# Swaps in an antibody Fv against a DksA-type zinc finger protein

The target is a DksA-type zinc finger protein from Photobacterium.

Target sequence: MTTSDKLYDQLQQRLEQEHGMLSRELKHEMLLNTLVPSATAIENAELSELIVMAKSSFIPNLFDLAARMERVDAAVCSVKLGMYGLCVDCEEEIALEDLEQDPAQPRCSSCREHSRYHHDS

Starting heavy and light chains, each numbered sequentially: VH: EVQLVQSGAEVKKPGASVKVSCKASGYNFKFHFMHWVRQAPGQGLEWIGYINPWSGSTTYRRKFQGRVTMTADTSTSTVYMELSSLRSEDTAVYYCARENNKTDYIILDYWGQGTLVTVSS VL: DVQVTQSPSSLSASVGDRVTITCRSSQSALYSNGKNRLSWYLHKPGKAPQLLIYEASTRASGVPDRFSGSGSGTDFTLTISSLQPEDFATYYCQQDDEFTVTFGQGTKVEIK

Predicted structure:
């Protein structure tokens, strides 16, 4: 196993671990804020449904939590599809340095700078 | 290797406070909830609460609400539990325990060595 | 709050004995995914507790085959098929409700 392969495995592990932590935190916060009636209702809901409910709640910390969860979940999906580490816009490789800072980074620096400076989208 | 190393034994008088530390290594500290559990002499395990080191959010068993404070320092990978207004009944061995982050429910997979807190006049 | 009761509170046994410990919960541990949210821990004096079984029946890494868990819903059993000298300890079952953790009162297994 190469050094690059070991680093990608570590990034995937970090991603899965964050996914697990965020899922638990999201469910707990949604119950505390009475967005769902019970633990059984959360258990039966799809993650995408929980994310939508939390983002629509007008509770800012829940919006931020759900937004992060959504981004991490998309990255986990990209791992399952064999596409992890590829920019979602241009399909070029995302710099390893950027993935080390944020394993859920969806875009290369070029596409981030284009989006960041885009003033008429 | 996952390790949880706790601070040393403490002797306190009734009415004082105690602060126990738990230093984590060998895993991604902020992606695992940390629990505190105690065992008084001749008694079973008693859950106190947990902290999410990522957000700082806490949950305490009702019995300890108002007397316990948990904090986390991500720069040192250390969790602290402070218990105030100590009574002789608080004499116990206090354990930190890491929550597994691969399931939707609580599994405590790694434990610290324990810290004896003795409360006596 | 979930209440978890173990039986017996203590027992005496010899090396080689089959030991059975039961755990009963006031609330079902069964999730809609078919998994039971019940774990078993071993605790020896002077040592940290150790996870033995999770999801009612799954052995944790490094746990010998002689330990097995069974049951579903509210009634669960830990079985030690042939007791070894290192198995004399106190055993705890544990359940959660996503916000809090409840341990059983413990079962002390002593040498006869």
């Amino acid at each position: 196993m190469t050094t690059s392969d070991k680093l990608y495995d570590q990034l995937q592990q970090r991603l899965e671990q964050e996914h697990g932590m965020l899922s638990r935190e999201l469910k707990h916060e949604m119950l505390l804020n009475t967005l769902v009636p019970s633990a059984t209702a959360i258990e039966n809901a799809e993650l995408s449904e929980l994310i939508v409910m939390a983002k629509s709640s007008f509770i800012p910390n829940l919006f931020d939590l759900a937004a992060r969860m959504e981004r991490v979940d998309a990255a986990v999906c990209s791992v399952k599809l064999g596409m992890y580490g590829l920019c979602v816009d241009c399909e070029e490789e995302i710099a390893l340095e950027d993935l080390e800072q944020d394993p859920a980074q969806p875009r290369c620096s070029s596409c981030r700078e284009h989006s960041r400076y885009h003033h008429d989208s | 290797e996952v390790q949880l190393v706790q601070s040393g034994a403490e002797v306190k008088k009734p009415g004082a406070s105690v602060k126990v530390s738990c230093k984590a290594s060998g895993y991604n500290f902020k992606f695992h909830f940390m629990h505190w559990v105690r065992q008084a002499p001749g008694q079973g395990l008693e859950w106190i609460g947990y902290i999410n080191p990522w957000s700082g959010s806490t949950t305490y068993r009702r019995k300890f609400q108002g007397r316990v404070t948990m904090t986390a320092d991500t720069s040192t990978s250390t969790v602290y539990m402070e218990l105030s207004s100590l009574r002789s009944e608080d004499t116990a061995v206090y354990y930190c325990a890491r929550e597994n982050n691969k399931t939707d429910y609580i599994i405590l997979d790694y434990w610290g060595q324990g810290t004896l807190v003795t409360v006596s006049s | 709050d979930v209440q978890v009761t173990q039986s017996p509170s203590s027992l005496s046994a010899s090396v080689g004995d089959r030991v059975t410990i039961t755990c009963r919960s006031s609330q079902s541990a069964l999730y809609s995914n078919g998994k039971n949210r019940l774990s078993w821990y071993l605790h020896k004096p002077g040592k940290a507790p150790q996870l033995l079984i999770y999801e009612a029946s799954t052995r944790a890494s490094g746990v010998p085959d002689r330990f097995s868990g069974s049951g579903s819903g509210t009634d669960f059993t830990l079985t030690i098929s042939s007791l070894q000298p290192e198995d004399f300890a106190t055993y705890y079952c544990q359940q959660d409700d996503e916000f809090t953790v409840t341990f059983g009162q413990g079962t002390k297994v002593e040498i006869k």

All structures and binding outcomes here are computed predictions, and none has been measured.

## Heavy Phe31Met and heavy Tyr50Lys

Q: Up, down or flat: where do heavy Phe31Met and Tyr50Lys take predicted binding?

A: Far down, so the starting design remains the parent. Heavy Phe31 in CDR-H1 lies against target Arg14, Gln17 and Glu18, while heavy Tyr50 in CDR-H2 grazes target Arg24 and His28. The candidate has no reliable modelled placement. Lysine may repel that nearby Arg24, but neither swap can be blamed alone.

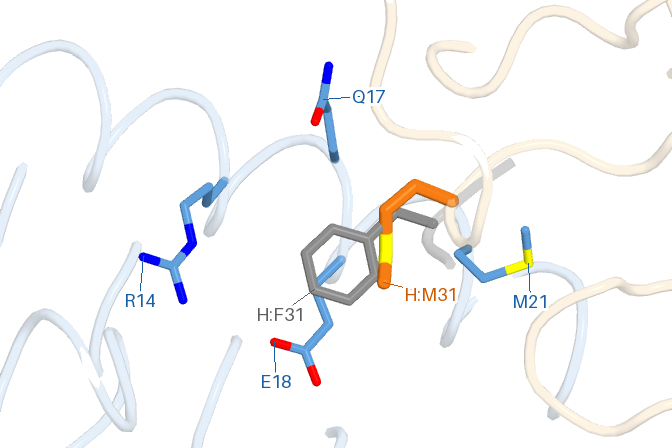
Heavy Phe31Met is shown near target Arg14, Gln17, Glu18 and Met21, with the old side chain gray, the new one orange and the target residues blue. Each close-up shows one of several predicted models, with close polar atoms joined by dashes; the discussion ignores those that don't recur across predictions.

## Heavy Phe31Tyr and light Glu98Asp

Q: Is the candidate with heavy Phe31Tyr and light Glu98Asp predicted to be a stronger binder?

A: Yes, stronger, and it becomes the parent. Tyrosine keeps a ring against target Gln17 and Glu18 and exchanges Arg14 for Met21. In CDR-L3, light Glu98 skims target Arg24, His28, Leu31 and Ala39, whereas the shorter aspartate skims only Ala39. Ring packing against methionine may help, though this pair does not separate the two swaps.

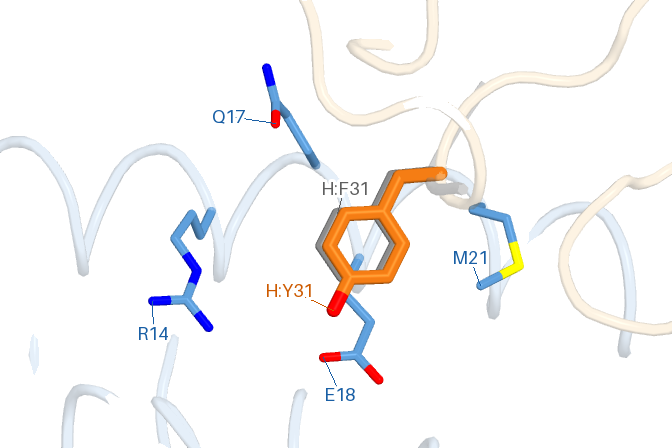
Heavy Phe31Tyr is shown with target Arg14, Gln17, Glu18 and Met21.

## Heavy Ser55Val and light Arg37Lys

Q: Do heavy Ser55Val and light Arg37Lys sacrifice predicted binding strength?

A: Yes, strength falls, and the parent stays. Heavy Ser55 in CDR-H2 hydrogen-bonds to target Glu25, which valine only brushes. Light residue 37 in CDR-L1 forms a salt bridge with target Glu43 as either arginine or lysine. The missing hydroxyl is a plausible cause, but it is not tested alone.

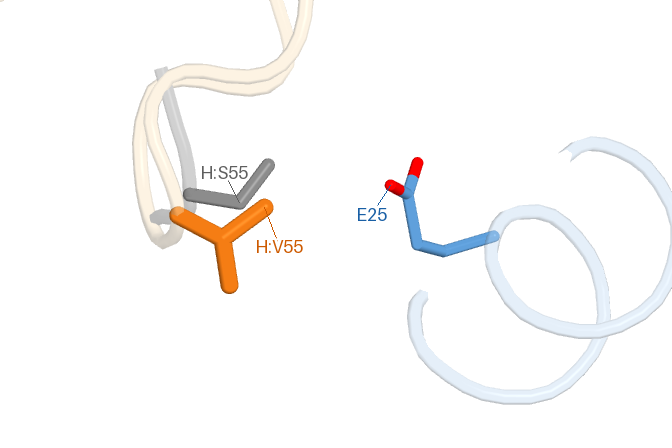
Heavy Ser55Val appears beside target Glu25.

## Heavy Asp104Gly

Q: What would you expect heavy Asp104Gly to do to binding, if anything?

A: Probably weaken it, according to the prediction, so the swap is dropped. Heavy Asp104 in CDR-H3 forms a salt bridge with target Lys27, while glycine merely grazes target Arg24. Heavy Glu99 also stops packing against that arginine. The cost may come from the lost charge, a looser loop or both.

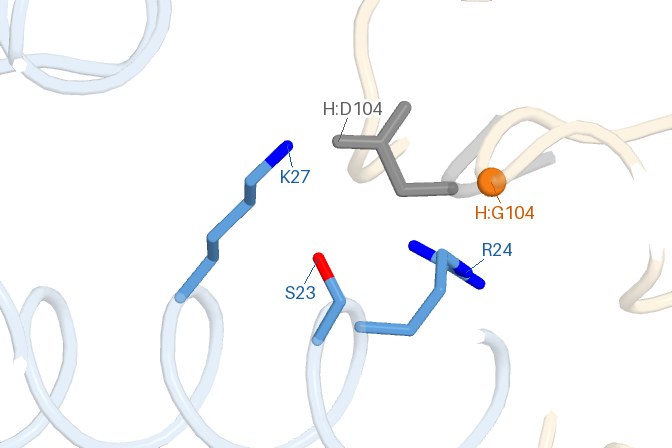
Heavy Asp104Gly is drawn with target Ser23, Arg24 and Lys27.

## Light Phe99Val

Q: Up, down or flat: how does light Phe99Val affect modelled binding?

A: About flat, and the parent is kept. Light Phe99 in CDR-L3 rests on target Lys27, His28 and Leu31, and valine settles against Leu31 and Leu32. These leucines seem content with a smaller hydrophobic partner.

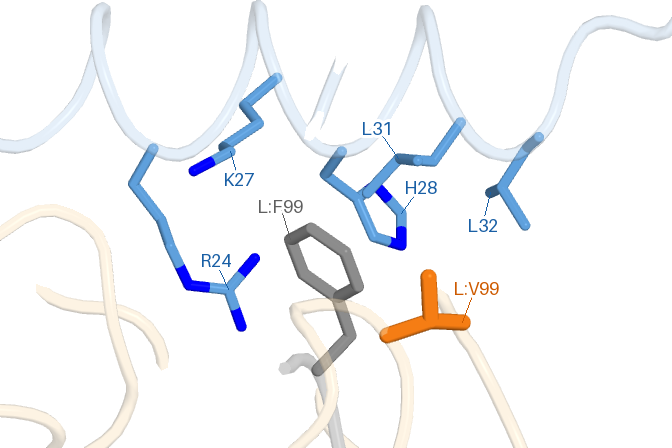
Light Phe99Val is shown among target Arg24, Lys27, His28, Leu31 and Leu32.

## Heavy Phe33Arg

Q: Is the heavy Phe33Arg candidate expected to bind more strongly?

A: No, it is predicted to be far weaker and is set aside. Heavy Phe33 in CDR-H1 sits against target Met21, Arg24 and Glu25. With arginine, no dependable complex emerges. A flexible, charged side chain probably cannot reproduce the ring's fit.

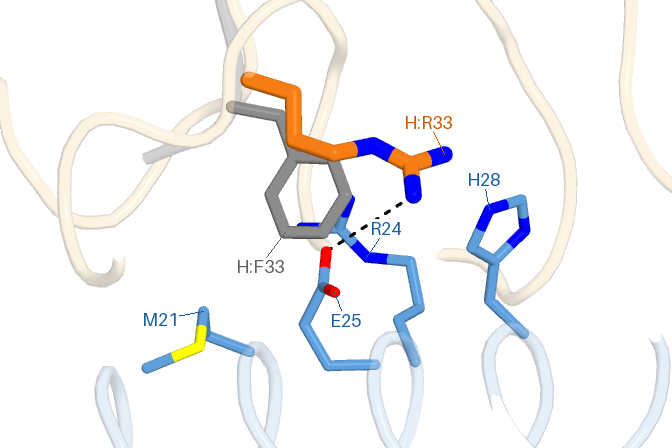
Heavy Phe33Arg appears with target Met21, Arg24, Glu25 and His28.

## Heavy Phe33Tyr

Q: Does heavy Phe33Tyr sacrifice computed binding strength?

A: Yes, a great deal, so phenylalanine stays. Tyrosine adds only a hydroxyl to the ring that meets target Met21, Arg24 and Glu25, yet the binding arrangement becomes uncertain. The site may have no room for that oxygen, or no hydrogen-bond partner for it.

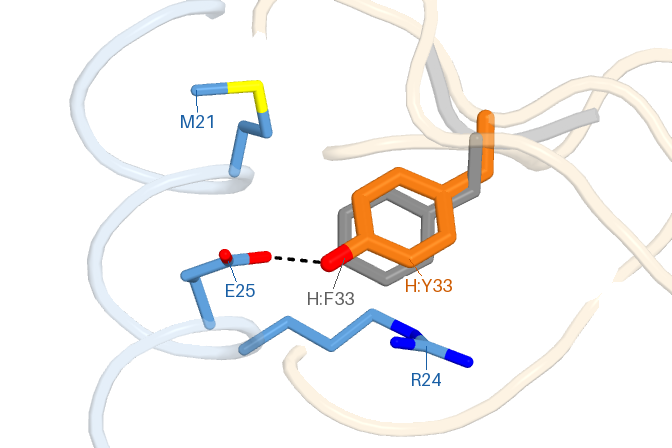
Heavy Phe33Tyr is drawn beside target Met21, Arg24 and Glu25.

## Heavy Asn101Gly

Q: What effect, if any, would you expect heavy Asn101Gly to have on binding?

A: Predicted binding weakens, and the parent stands. Heavy Asn101 in CDR-H3 leans on target Gln17 and hydrogen-bonds to its backbone. The glycine candidate cannot be placed with confidence. Removing the side chain may both cost contact and leave the loop too mobile.

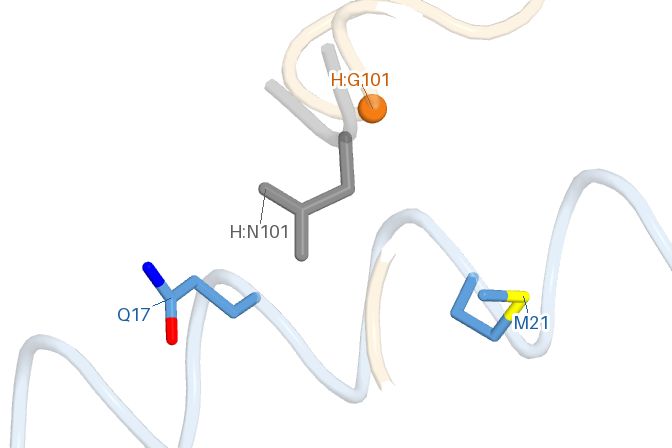
Heavy Asn101Gly is shown near target Gln17 and Met21.

## Light Phe99Leu

Q: Does predicted binding go up, go down or stay flat with light Phe99Leu?

A: It stays roughly flat, and the swap is not kept. Leucine retains the ring's contacts with target His28 and Leu31 and trades Lys27 for Leu32. As with valine, hydrophobic character seems sufficient. Heavy Asp104 loses its salt bridge here, which suggests that the bridge alone does not explain the heavy Asp104Gly result.

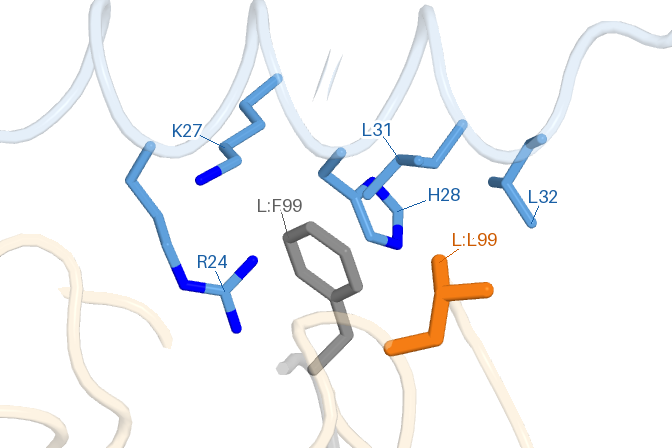
Light Phe99Leu appears with target Arg24, Lys27, His28, Leu31 and Leu32.

## Heavy Phe33Leu

Q: Does heavy Phe33Leu give a stronger predicted binder?

A: No, a much weaker one, leaving the parent unchanged. The parent's packing against target Met21, Arg24 and Glu25 gives way to an unreliable model, even though leucine is hydrophobic. Taken with arginine and tyrosine, this points to a need for phenylalanine's particular flat, nonpolar shape.

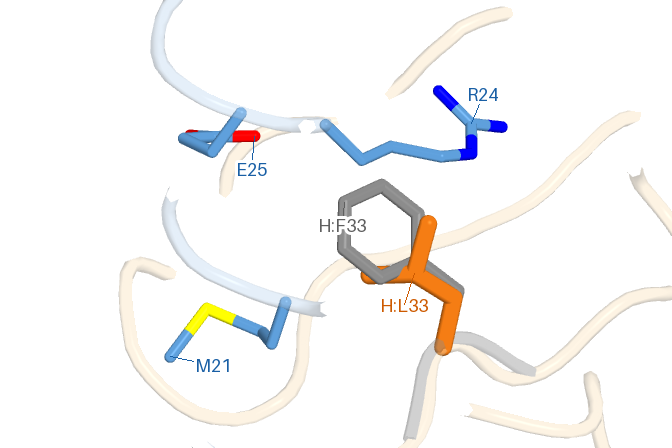
Heavy Phe33Leu is overlaid on the parent's pose beside target Met21, Arg24 and Glu25.

## Light Asp97Glu

Q: Is modelled binding strength sacrificed by light Asp97Glu?

A: No, it improves, and this candidate becomes the parent. Neither acid at this CDR-L3 position holds a steady contact with the target. Elsewhere, heavy Thr59 gains packing against target His28, while heavy Glu99 loses packing against target Arg24 and heavy Asn101 loses its hydrogen bond. The contacts do not clearly explain the gain.

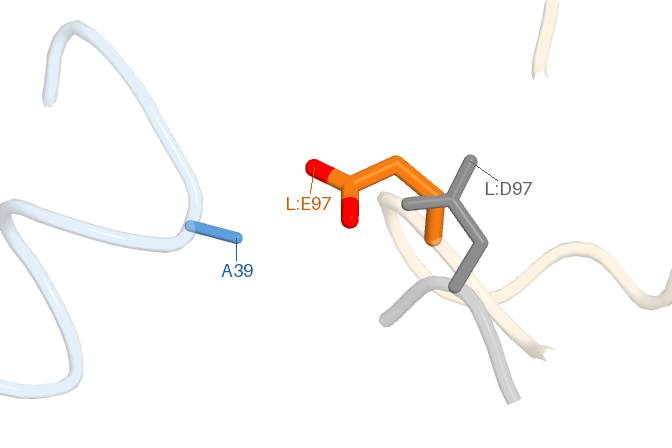
Light Asp97Glu is drawn with target Ala39.

## Light Asp98Glu

Q: What would you expect light Asp98Glu to do to binding strength, if anything?

A: Probably nothing, as the prediction is about level, so aspartate stays. Both side chains lie against target Leu31. Because this reverses half of the earlier pair, heavy Phe31Tyr is the likelier source of that gain, although the parent has since changed at neighboring light position 97.

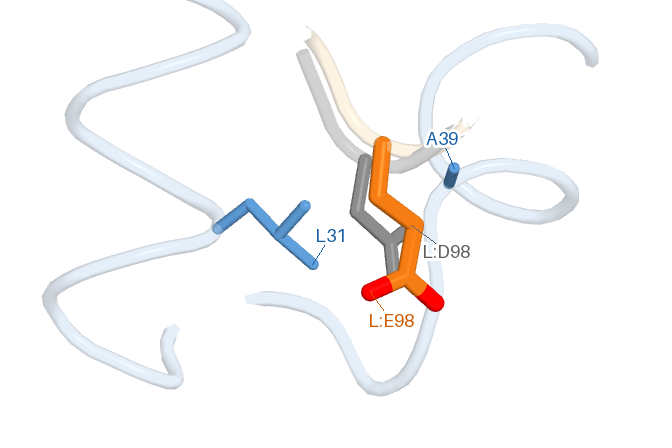
Light Asp98Glu is shown beside target Leu31 and Ala39.

## Heavy Tyr31Lys and heavy Thr59Leu

Q: Up, down or flat: how do heavy Tyr31Lys and Thr59Leu move computed binding?

A: Sharply down, and neither is kept. Heavy Tyr31 covers target Gln17, Glu18 and Met21, and heavy Thr59 in CDR-H2 meets target His28. The candidate yields no trustworthy complex. Both candidates lacking a ring at heavy 31 fare badly, but each carries a second swap, so the ring's importance remains an inference.

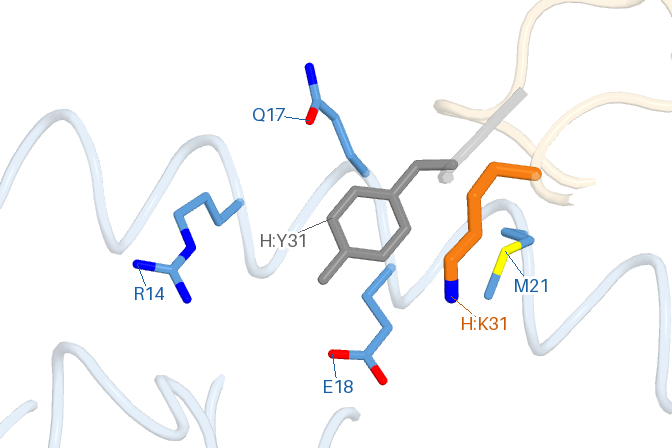
Heavy Tyr31Lys appears near target Arg14, Gln17, Glu18 and Met21.

## Heavy Ile106Val

Q: Is the heavy Ile106Val candidate modelled as a stronger binder?

A: No, as a weaker one, so isoleucine remains. Either residue at this CDR-H3 position only brushes target Arg24, so direct contact explains little. Heavy Asp104 now sits near target Glu43, and those like charges may outweigh a new hydrogen bond from light Ser32 to target Asn44.

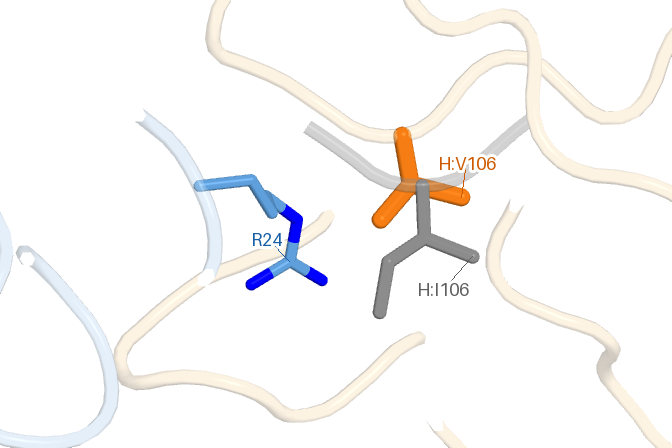
Heavy Ile106Val is drawn next to target Arg24.

## Heavy His32Phe

Q: Does heavy His32Phe give up any predicted binding strength?

A: No, strength improves, and the swap is carried forward. Heavy His32 in CDR-H1 has no lasting target contact, whereas phenylalanine presses against target Gln17. Heavy Asn101 also regains its hydrogen bond to that residue's backbone. The larger, nonpolar ring may steady both loops against the helix.

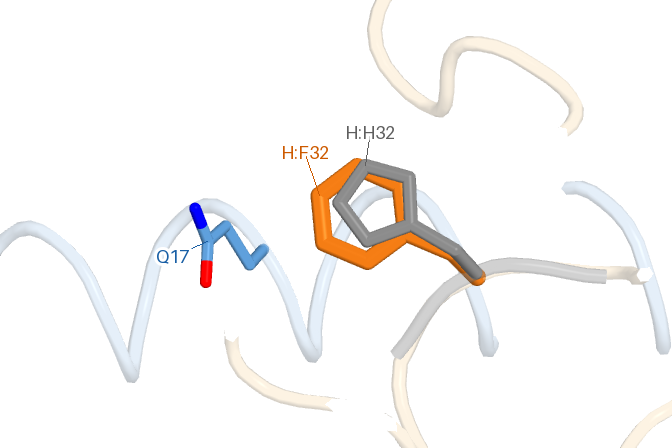
Heavy His32Phe is shown with target Gln17.

## The resulting design and what the target wants

The best design overall carries heavy Phe31Tyr and His32Phe with light Asp97Glu and Glu98Asp. It is predicted to bind far better than the start, with a confidently modelled interface.

Final sequences: VH: EVQLVQSGAEVKKPGASVKVSCKASGYNFKYFFMHWVRQAPGQGLEWIGYINPWSGSTTYRRKFQGRVTMTADTSTSTVYMELSSLRSEDTAVYYCARENNKTDYIILDYWGQGTLVTVSS VL: DVQVTQSPSSLSASVGDRVTITCRSSQSALYSNGKNRLSWYLHKPGKAPQLLIYEASTRASGVPDRFSGSGSGTDFTLTISSLQPEDFATYYCQQDEDFTVTFGQGTKVEIK

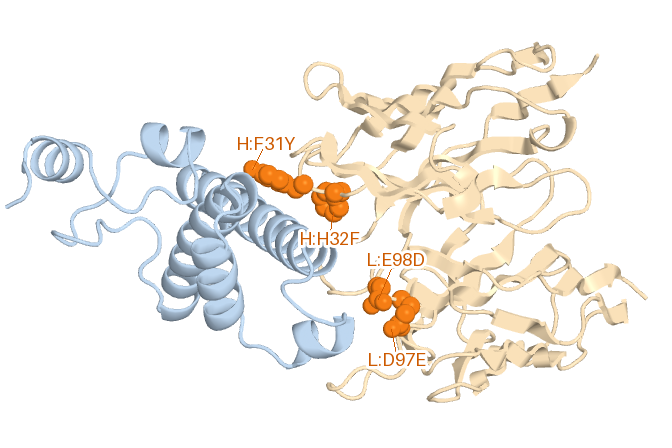
The whole final complex shows the target in pale blue and the binder in pale orange, with side chains that differ from the start as orange spheres.

The predictions favor aromatic heavy-chain residues along the target's helical stretch from Gln17 to His28. Heavy Tyr31 and Phe32 meet target Gln17, heavy Phe33 and Tyr50 meet target Arg24, and heavy Trp54, which is never varied, covers target Met21, Leu22 and Leu65. Heavy 33 appears especially strict, as arginine, tyrosine and leucine all fall far short of phenylalanine.

Polar partners surround these rings in the model. Heavy Asn52, Ser55 and Ser57 hydrogen-bond to target Glu25, and heavy Asn101 to the backbone of target Gln17. The acids heavy Glu99 and Asp104 pair with target Arg24 and Lys27, respectively.

On the light chain, Tyr31 and Ser32 contact target Glu43. The predictions accept phenylalanine, leucine or valine at light 99 and either acid at light 98, and they prefer glutamate to aspartate at light 97. They disfavor glycine at heavy 101 or 104 and valine at heavy 106. Less certainly, since the evidence comes from paired swaps, they also disfavor losing the ring at heavy 31 or the hydroxyl at heavy 55.